The binder covers a surface where a helix of the target meets its strands, forming a hydrophobic patch with charged side chains around the rim. The target is a Halobacterial output domain-containing protein from Montyvirus, and its partner is an 80-residue helical minibinder.

Target sequence: MNYTVTYYPPADADGQPFESRPVPTLDDALDIVMDDCERESVGITGIEREVDPETRNVHWGVVCDDGASYVIVKL

Starting binder: SREREREILDILSHFVLTLVEDEEKAEEAVREARAALLAAPPISPEAAIEVFGSIDPERFGVSEEEFNFKHRLLKRVLLQ

Predicted structure:
């Protein structure tokens, strides 16, 4: 199990970040994001790639049109 | 429209730019992708997706997993 997905609600919305259980592949992580977005009828506007300077972990930020985002972390 | 075509070109450029970690190689990849898309009008989501898909990830030191991830995401962004 190499990836987790954390959902971050829009800054102006009520709610707390929610982290998925680990999944084995980046494809599985993306499936979580895409399935959530389809279920909620939310569009995706872009992607960001980050390397955490302390852990050197690569993060994938998927940015949504409602202001939410998903962060995919390789463990 | 011209505005949509520019947007498609910019989205392709962004996804290609973020694919390649080495700055000089990233700029090269972006130039090639933009040139390929502009050479085959009309600019469309399908054309941009195909241009991205024709990139050789090994040439730029990109894993197939990362390449496929971004290719799938590009399709979602352009076709939604």
């Amino acid at each position: 199990m190499n990836y987790t997905v954390t959902y971050y609600p829009p800054a102006d919305a009520d709610g707390q970040p929610f982290e998925s259980r680990p999944v084995p592949t980046l494809d599985d992580a993306l499936d979580i994001v895409m399935d959530d977005c389809e279920r909620e009828s939310v569009g995706i506007t872009g992607i960001e790639r980050e390397v955490d300077p302390e852990t050197r972990n690569v993060h994938w930020g998927v940015v949504c049109d409602d202001g939410a985002s998903y962060v995919i972390v390789k463990l | 429209s011209r505005e949509r075509e520019r947007e498609i070109l910019d989205i392709l450029s962004h996804f290609v730019l973020t694919l390649v970690e080495d700055e000089e190689k990233a700029e090269e990849a972006v130039r090639e992708a933009r040139a390929a898309l502009l050479a085959a009008p009309p600019i469309s989501p399908e054309a941009a997706i195909e241009v991205f898909g024709s990139i050789d990830p090994e040439r730029f030191g990109v894993s197939e997993e990362e390449f496929n991830f971004k290719h799938r995401l590009l399709k979602r962004v352009l076709l939604q």

Target L26, L30, I44, I47, W60, V62 and I72 line the patch, with acidic D27 and D31 on the helix and basic R49 on a strand. The binder's fourth helix lies across it, while its first helix reaches target I47.

Every structure and outcome here is a computed prediction, and none is a laboratory measurement. Each candidate makes one replacement in the reference, the best design so far, and is compared with it.

## Candidate 1: F69W

Problem: Binder F69, on helix 4, nestles among target L26, L30, I47, W60 and I72. How does a larger aromatic side chain fare?

Solution: It ranks worse, and F69 stays. Tryptophan keeps the other neighbours but loses target I47, and the hydrogen bonds from binder E65 to target Y3 and binder N68 to target D27 disappear. The extra bulk probably nudges the helix out of position.

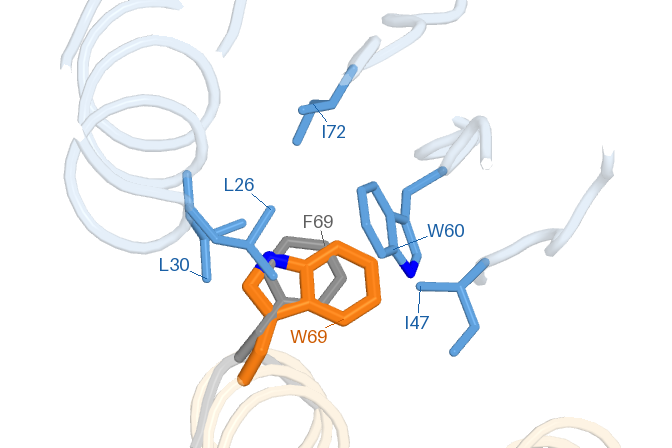
F69W, with the old side chain in gray, the new in orange, and target L26, L30, I47, W60 and I72 in blue. The close-ups each come from a single predicted structure, whose polar contacts are dashed; only those that persist from model to model count as bonds in the text.

## Candidate 2: E66F

Problem: On the same helix, binder E66 forms a salt bridge with target R49 and rests against target W60. What happens with phenylalanine here?

Solution: Predicted affinity falls sharply, and the candidate is dropped. No reliable bound arrangement emerges. Phenylalanine cannot form a salt bridge, so the missing charge is a likely cause.

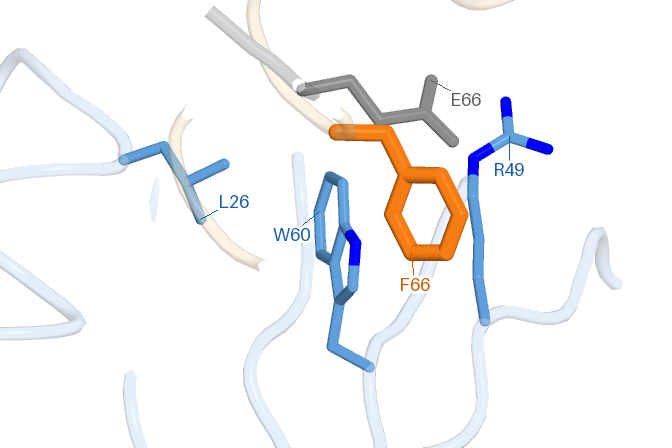
E66F beside target L26, R49 and W60.

## Candidate 3: V51I

Problem: Binder V51, on helix 3, has no lasting contact with the target. Does one more carbon make a difference?

Solution: The candidate outperforms the reference in silico and takes its place. Isoleucine makes no consistent target contact either, so the interface does not explain the gain. Better packing inside the binder is one possibility.

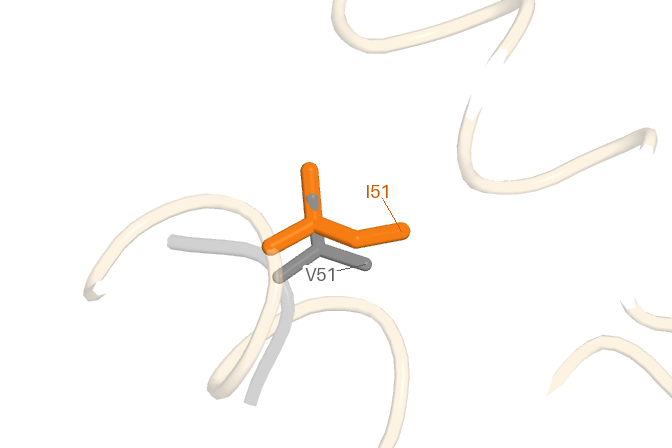
V51I, with no target residue near enough to be drawn.

## Candidate 4: H14Q

Problem: Binder H14, on helix 1, hydrogen-bonds to the backbone of target I47 and leans on that residue. What does glutamine do in its place?

Solution: The ranking is essentially unchanged, and the reference keeps H14. Glutamine makes the same backbone hydrogen bond, which seems sufficient in this design.

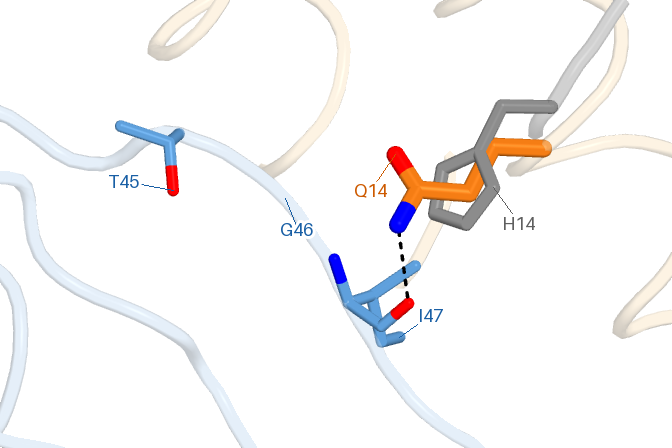
H14Q near target T45, G46 and I47.

## Candidate 5: R72I

Problem: Binder R72, on helix 4, forms salt bridges with target D27 and D31, hydrogen-bonds to the D27 backbone and touches target L30. How does branched, nonpolar isoleucine compare?

Solution: It is predicted to destabilize the complex severely, so R72 remains. The binder can no longer be placed with confidence. Isoleucine presumably leaves the target's aspartates without a charged partner.

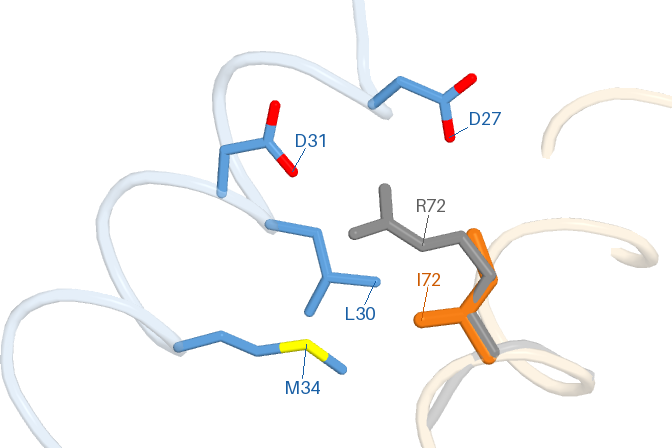
R72I laid onto the earlier design's pose, with target D27, L30, D31 and M34.

## Candidate 6: T18M

Problem: Binder T18, on helix 1, touches target I47. What follows from a longer, more flexible side chain?

Solution: Predicted affinity rises, and T18M joins V51I in the reference. Methionine lies along target I47, E48 and R49, and the backbones of binder L17, M18 and V20 gain hydrogen bonds to R49. Its reach likely helps this part of the binder settle against the strand.

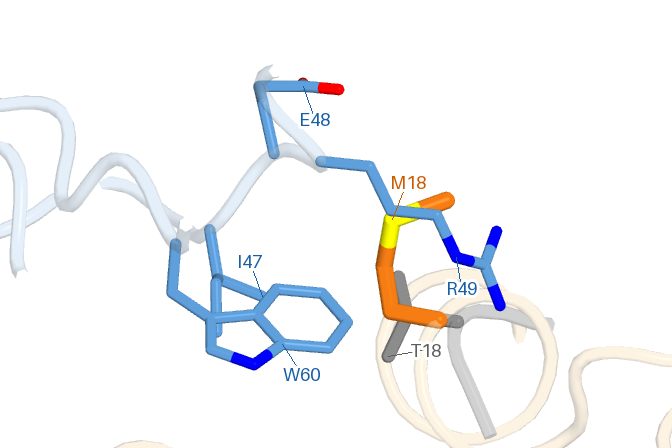
T18M with target I47, E48, R49 and W60.

## Candidate 7: Q80M

Problem: Q80, the binder's terminal residue, sits against target G43 and I44 and hydrogen-bonds to the I44 backbone. How does methionine do here?

Solution: It ranks far worse and is discarded. The binding geometry becomes uncertain. Methionine is similar in length but lacks the amide, which suggests that hydrogen bonding to the target's loop secures this end of the binder.

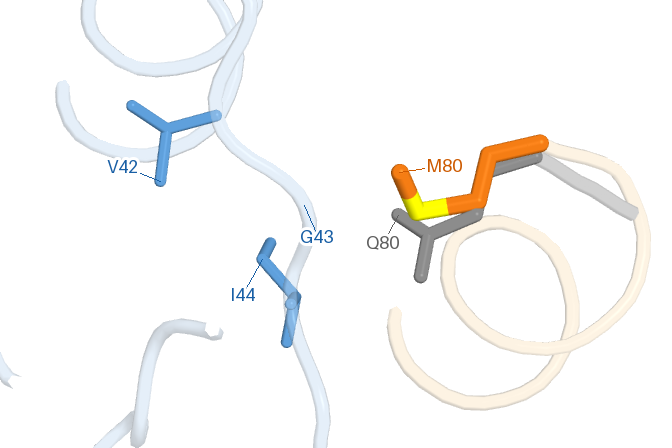
Q80M next to target V42, G43 and I44.

## Candidate 8: N68Y

Problem: Binder N68, on helix 4, hydrogen-bonds to target D27. What is the effect of exchanging its small amide for tyrosine's ring and hydroxyl?

Solution: The replacement is expected to hurt badly, and N68 is retained. With no dependable bound structure, there are no contacts to explain why. The ring may be hard to accommodate in this particular reference.

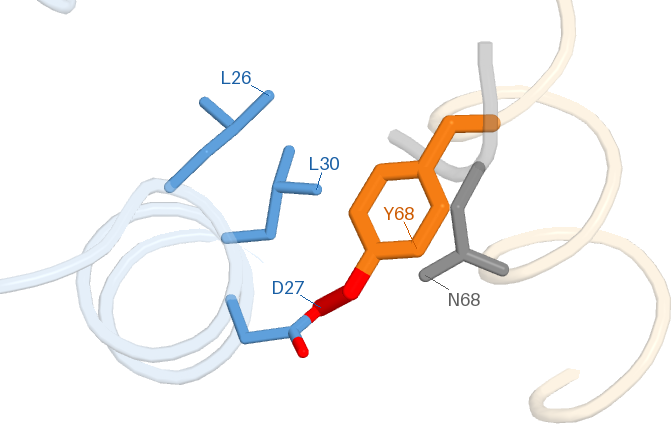
N68Y near target L26, D27 and L30.

## Candidate 9: R72M

Problem: Binder R72 still pairs with target D27 and D31 and lies against target L30. Can long, unbranched methionine serve instead?

Solution: This candidate greatly underperforms in silico, and the reference stands. As with isoleucine, its position on the target is unresolved. Length and flexibility apparently cannot substitute for arginine's charge and hydrogen bonds.

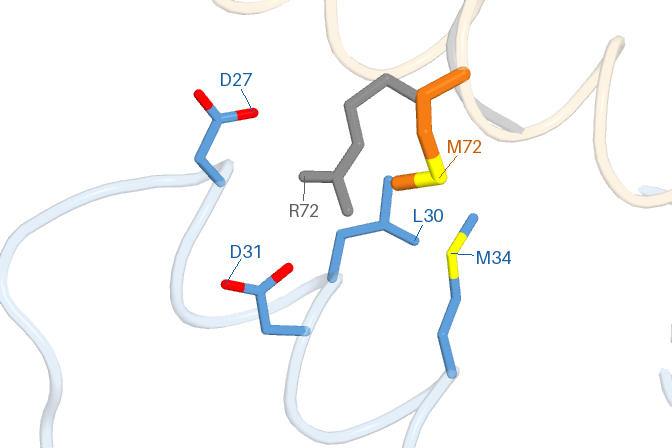
R72M overlaid on the earlier design's pose, beside target D27, L30, D31 and M34.

## Candidate 10: H14Q

Problem: In the reference that now carries M18, binder H14 hydrogen-bonds to the backbone of target I47. How does glutamine fare in this setting?

Solution: Predicted affinity falls steeply, so histidine stays. Glutamine only grazes target T45 and I47. Binder M18 and V20 lose their backbone hydrogen bonds to target R49, and binder F69 loses target I47. Only T18M separates this candidate from the earlier H14Q, so these positions, a helical turn apart, appear to be coupled.

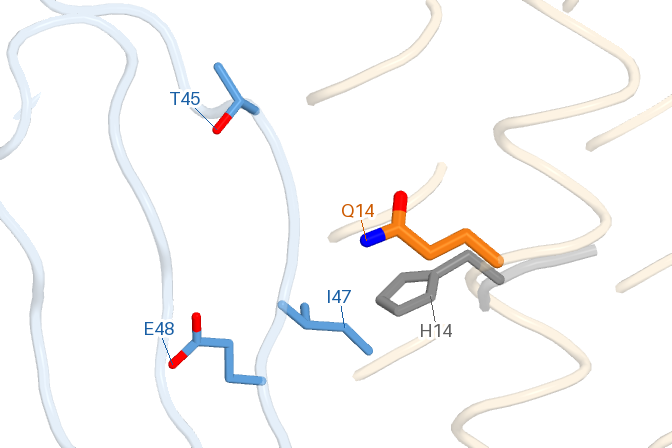
H14Q with target T45, I47 and E48.

## Candidate 11: E65F

Problem: Binder E65, on helix 4, rests against target Y3 and L26, hydrogen-bonding to Y3 and to the L26 backbone. What does an aromatic ring do among these neighbours?

Solution: It ranks far worse and is not kept. No convincing bound arrangement is found. Phenylalanine cannot reproduce the carboxylate's hydrogen bonds, which probably hold this stretch of the helix in place.

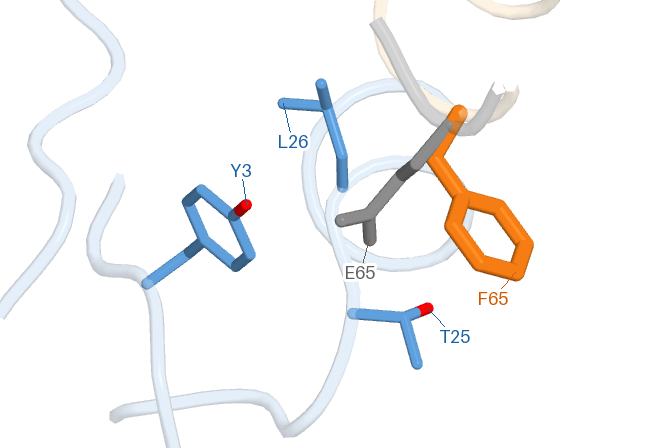
E65F placed on the earlier design's pose, with target Y3, T25 and L26.

## Candidate 12: K70F

Problem: Binder K70, on helix 4, lies against target I47 and W60. What does phenylalanine do at this position?

Solution: It is predicted to stabilize the complex, and K70F enters the reference. The ring contacts target I47, R49 and W60, a surface that plausibly suits an aromatic group better than lysine. Target R49 also changes partners, giving up its hydrogen bonds to the backbones of binder L17, M18 and V20 while gaining salt bridges with binder E21 and E66 and resting against E66. Removing a nearby positive charge may encourage that shift.

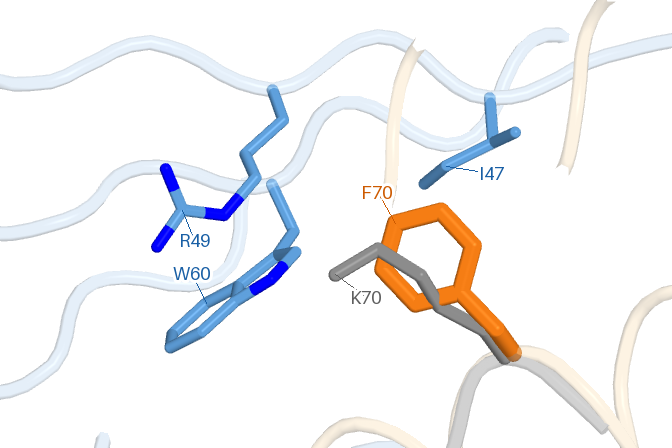
K70F beside target I47, R49 and W60.

## Candidate 13: R72N

Problem: Binder R72 engages target D27 and D31 through salt bridges, bonds to the D27 backbone and touches target L30. Can a short polar side chain fill that role?

Solution: Asparagine underperforms in silico, leaving arginine in place. It merely brushes target D27, L30 and M34. Binder N68 loses its bond to target D27, and binder R76 lets go of target V42 and I44. All the replacements tried here point to a need for positive charge with enough reach.

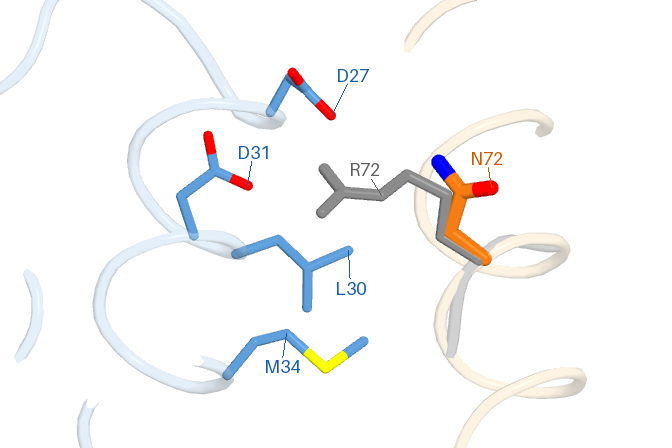
R72N with target D27, L30, D31 and M34.

## Candidate 14: F69D

Problem: Binder F69 remains surrounded by target L26, L30, I47, W60 and I72. What happens with small, acidic aspartate?

Solution: A large fall in predicted affinity rules it out, and the binder has no well-defined placement. Burying a charge among nonpolar groups is costly, and the ring's packing is forfeited. Taken with the tryptophan result, this suggests a pocket sensitive to both size and polarity.

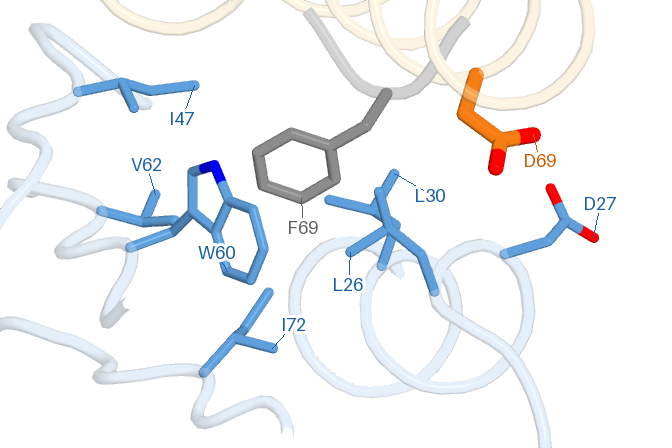
F69D among target L26, D27, L30, I47, W60, V62 and I72.

## Candidate 15: N68Y

Problem: With F70 now in the binder, its N68 still hydrogen-bonds to target D27. How does tyrosine compare this time?

Solution: It ranks about level with the reference, which keeps N68. Tyrosine leans on target D27 without the hydrogen bond, and binder R72 gains contact with target M34. K70F is the only difference from the earlier N68Y candidate, so it may steady the interface enough to tolerate the ring.

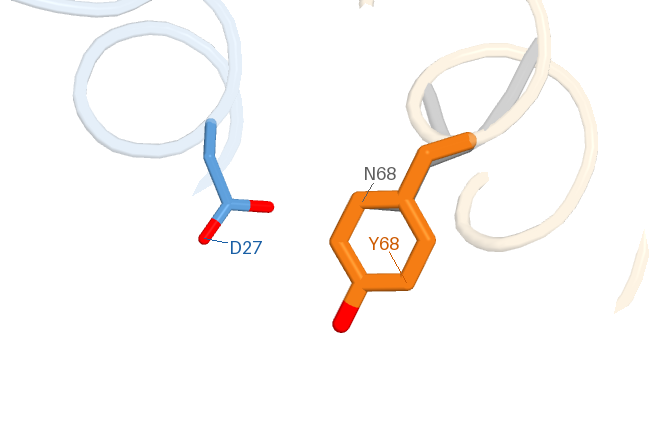
N68Y next to target D27.

## Candidate 16: R76Q

Problem: Binder R76, on helix 4, lies across target M34 and I44 and hydrogen-bonds to the backbone of target V42. What changes with shorter, neutral glutamine?

Solution: Predicted affinity hardly moves, and R76 is retained. Glutamine loses the backbone bond but still touches target M34 and I44, so neither that bond nor the charge seems essential here.

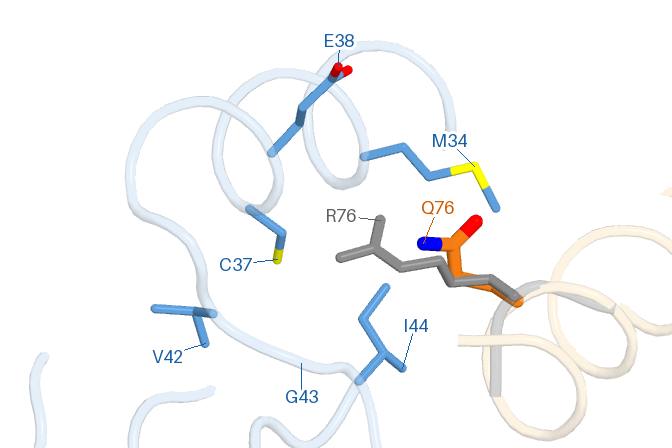
R76Q with target M34, C37, E38, V42, G43 and I44.

## The resulting design

The best design carries T18M/V51I/K70F. It ranks far better than the start, and its interface is predicted with confidence.

Final binder: SREREREILDILSHFVLMLVEDEEKAEEAVREARAALLAAPPISPEAAIEIFGSIDPERFGVSEEEFNFFHRLLKRVLLQ

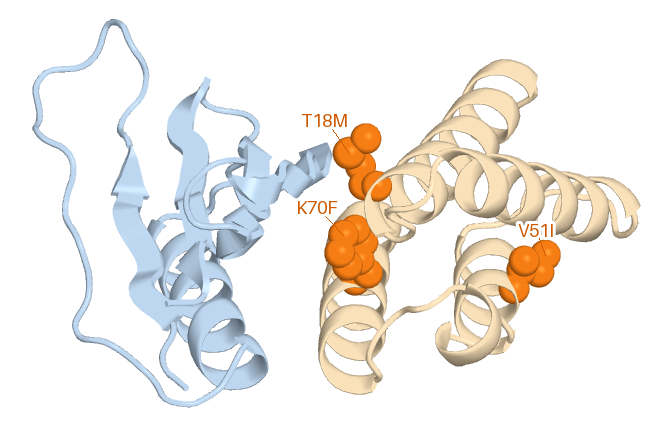
The whole final complex, with the target in pale blue, the binder in pale orange and the side chains that differ from the start as orange spheres.

What does this target want from a binder? The predictions favor a hydrophobic centre on binder helix 4: F69 in the pocket, F70 against target I47, R49 and W60, and the untested L73 and V77 over target I44. They also favor methionine at binder position 18, along the target strand, and isoleucine at 51, away from the interface.

Around that centre, they favor matched polar groups: binder R72 facing target D27 and D31, binder E66 facing target R49, and binder E65, Q80 and H14 hydrogen-bonding to the target backbone. Binder position 76 accepts glutamine, while tolerance at 14 and 68 depends on the surrounding design. The replacements to avoid are those that enlarge or charge binder F69, remove the charge of R72, or put nonpolar side chains in place of E65, E66 or Q80.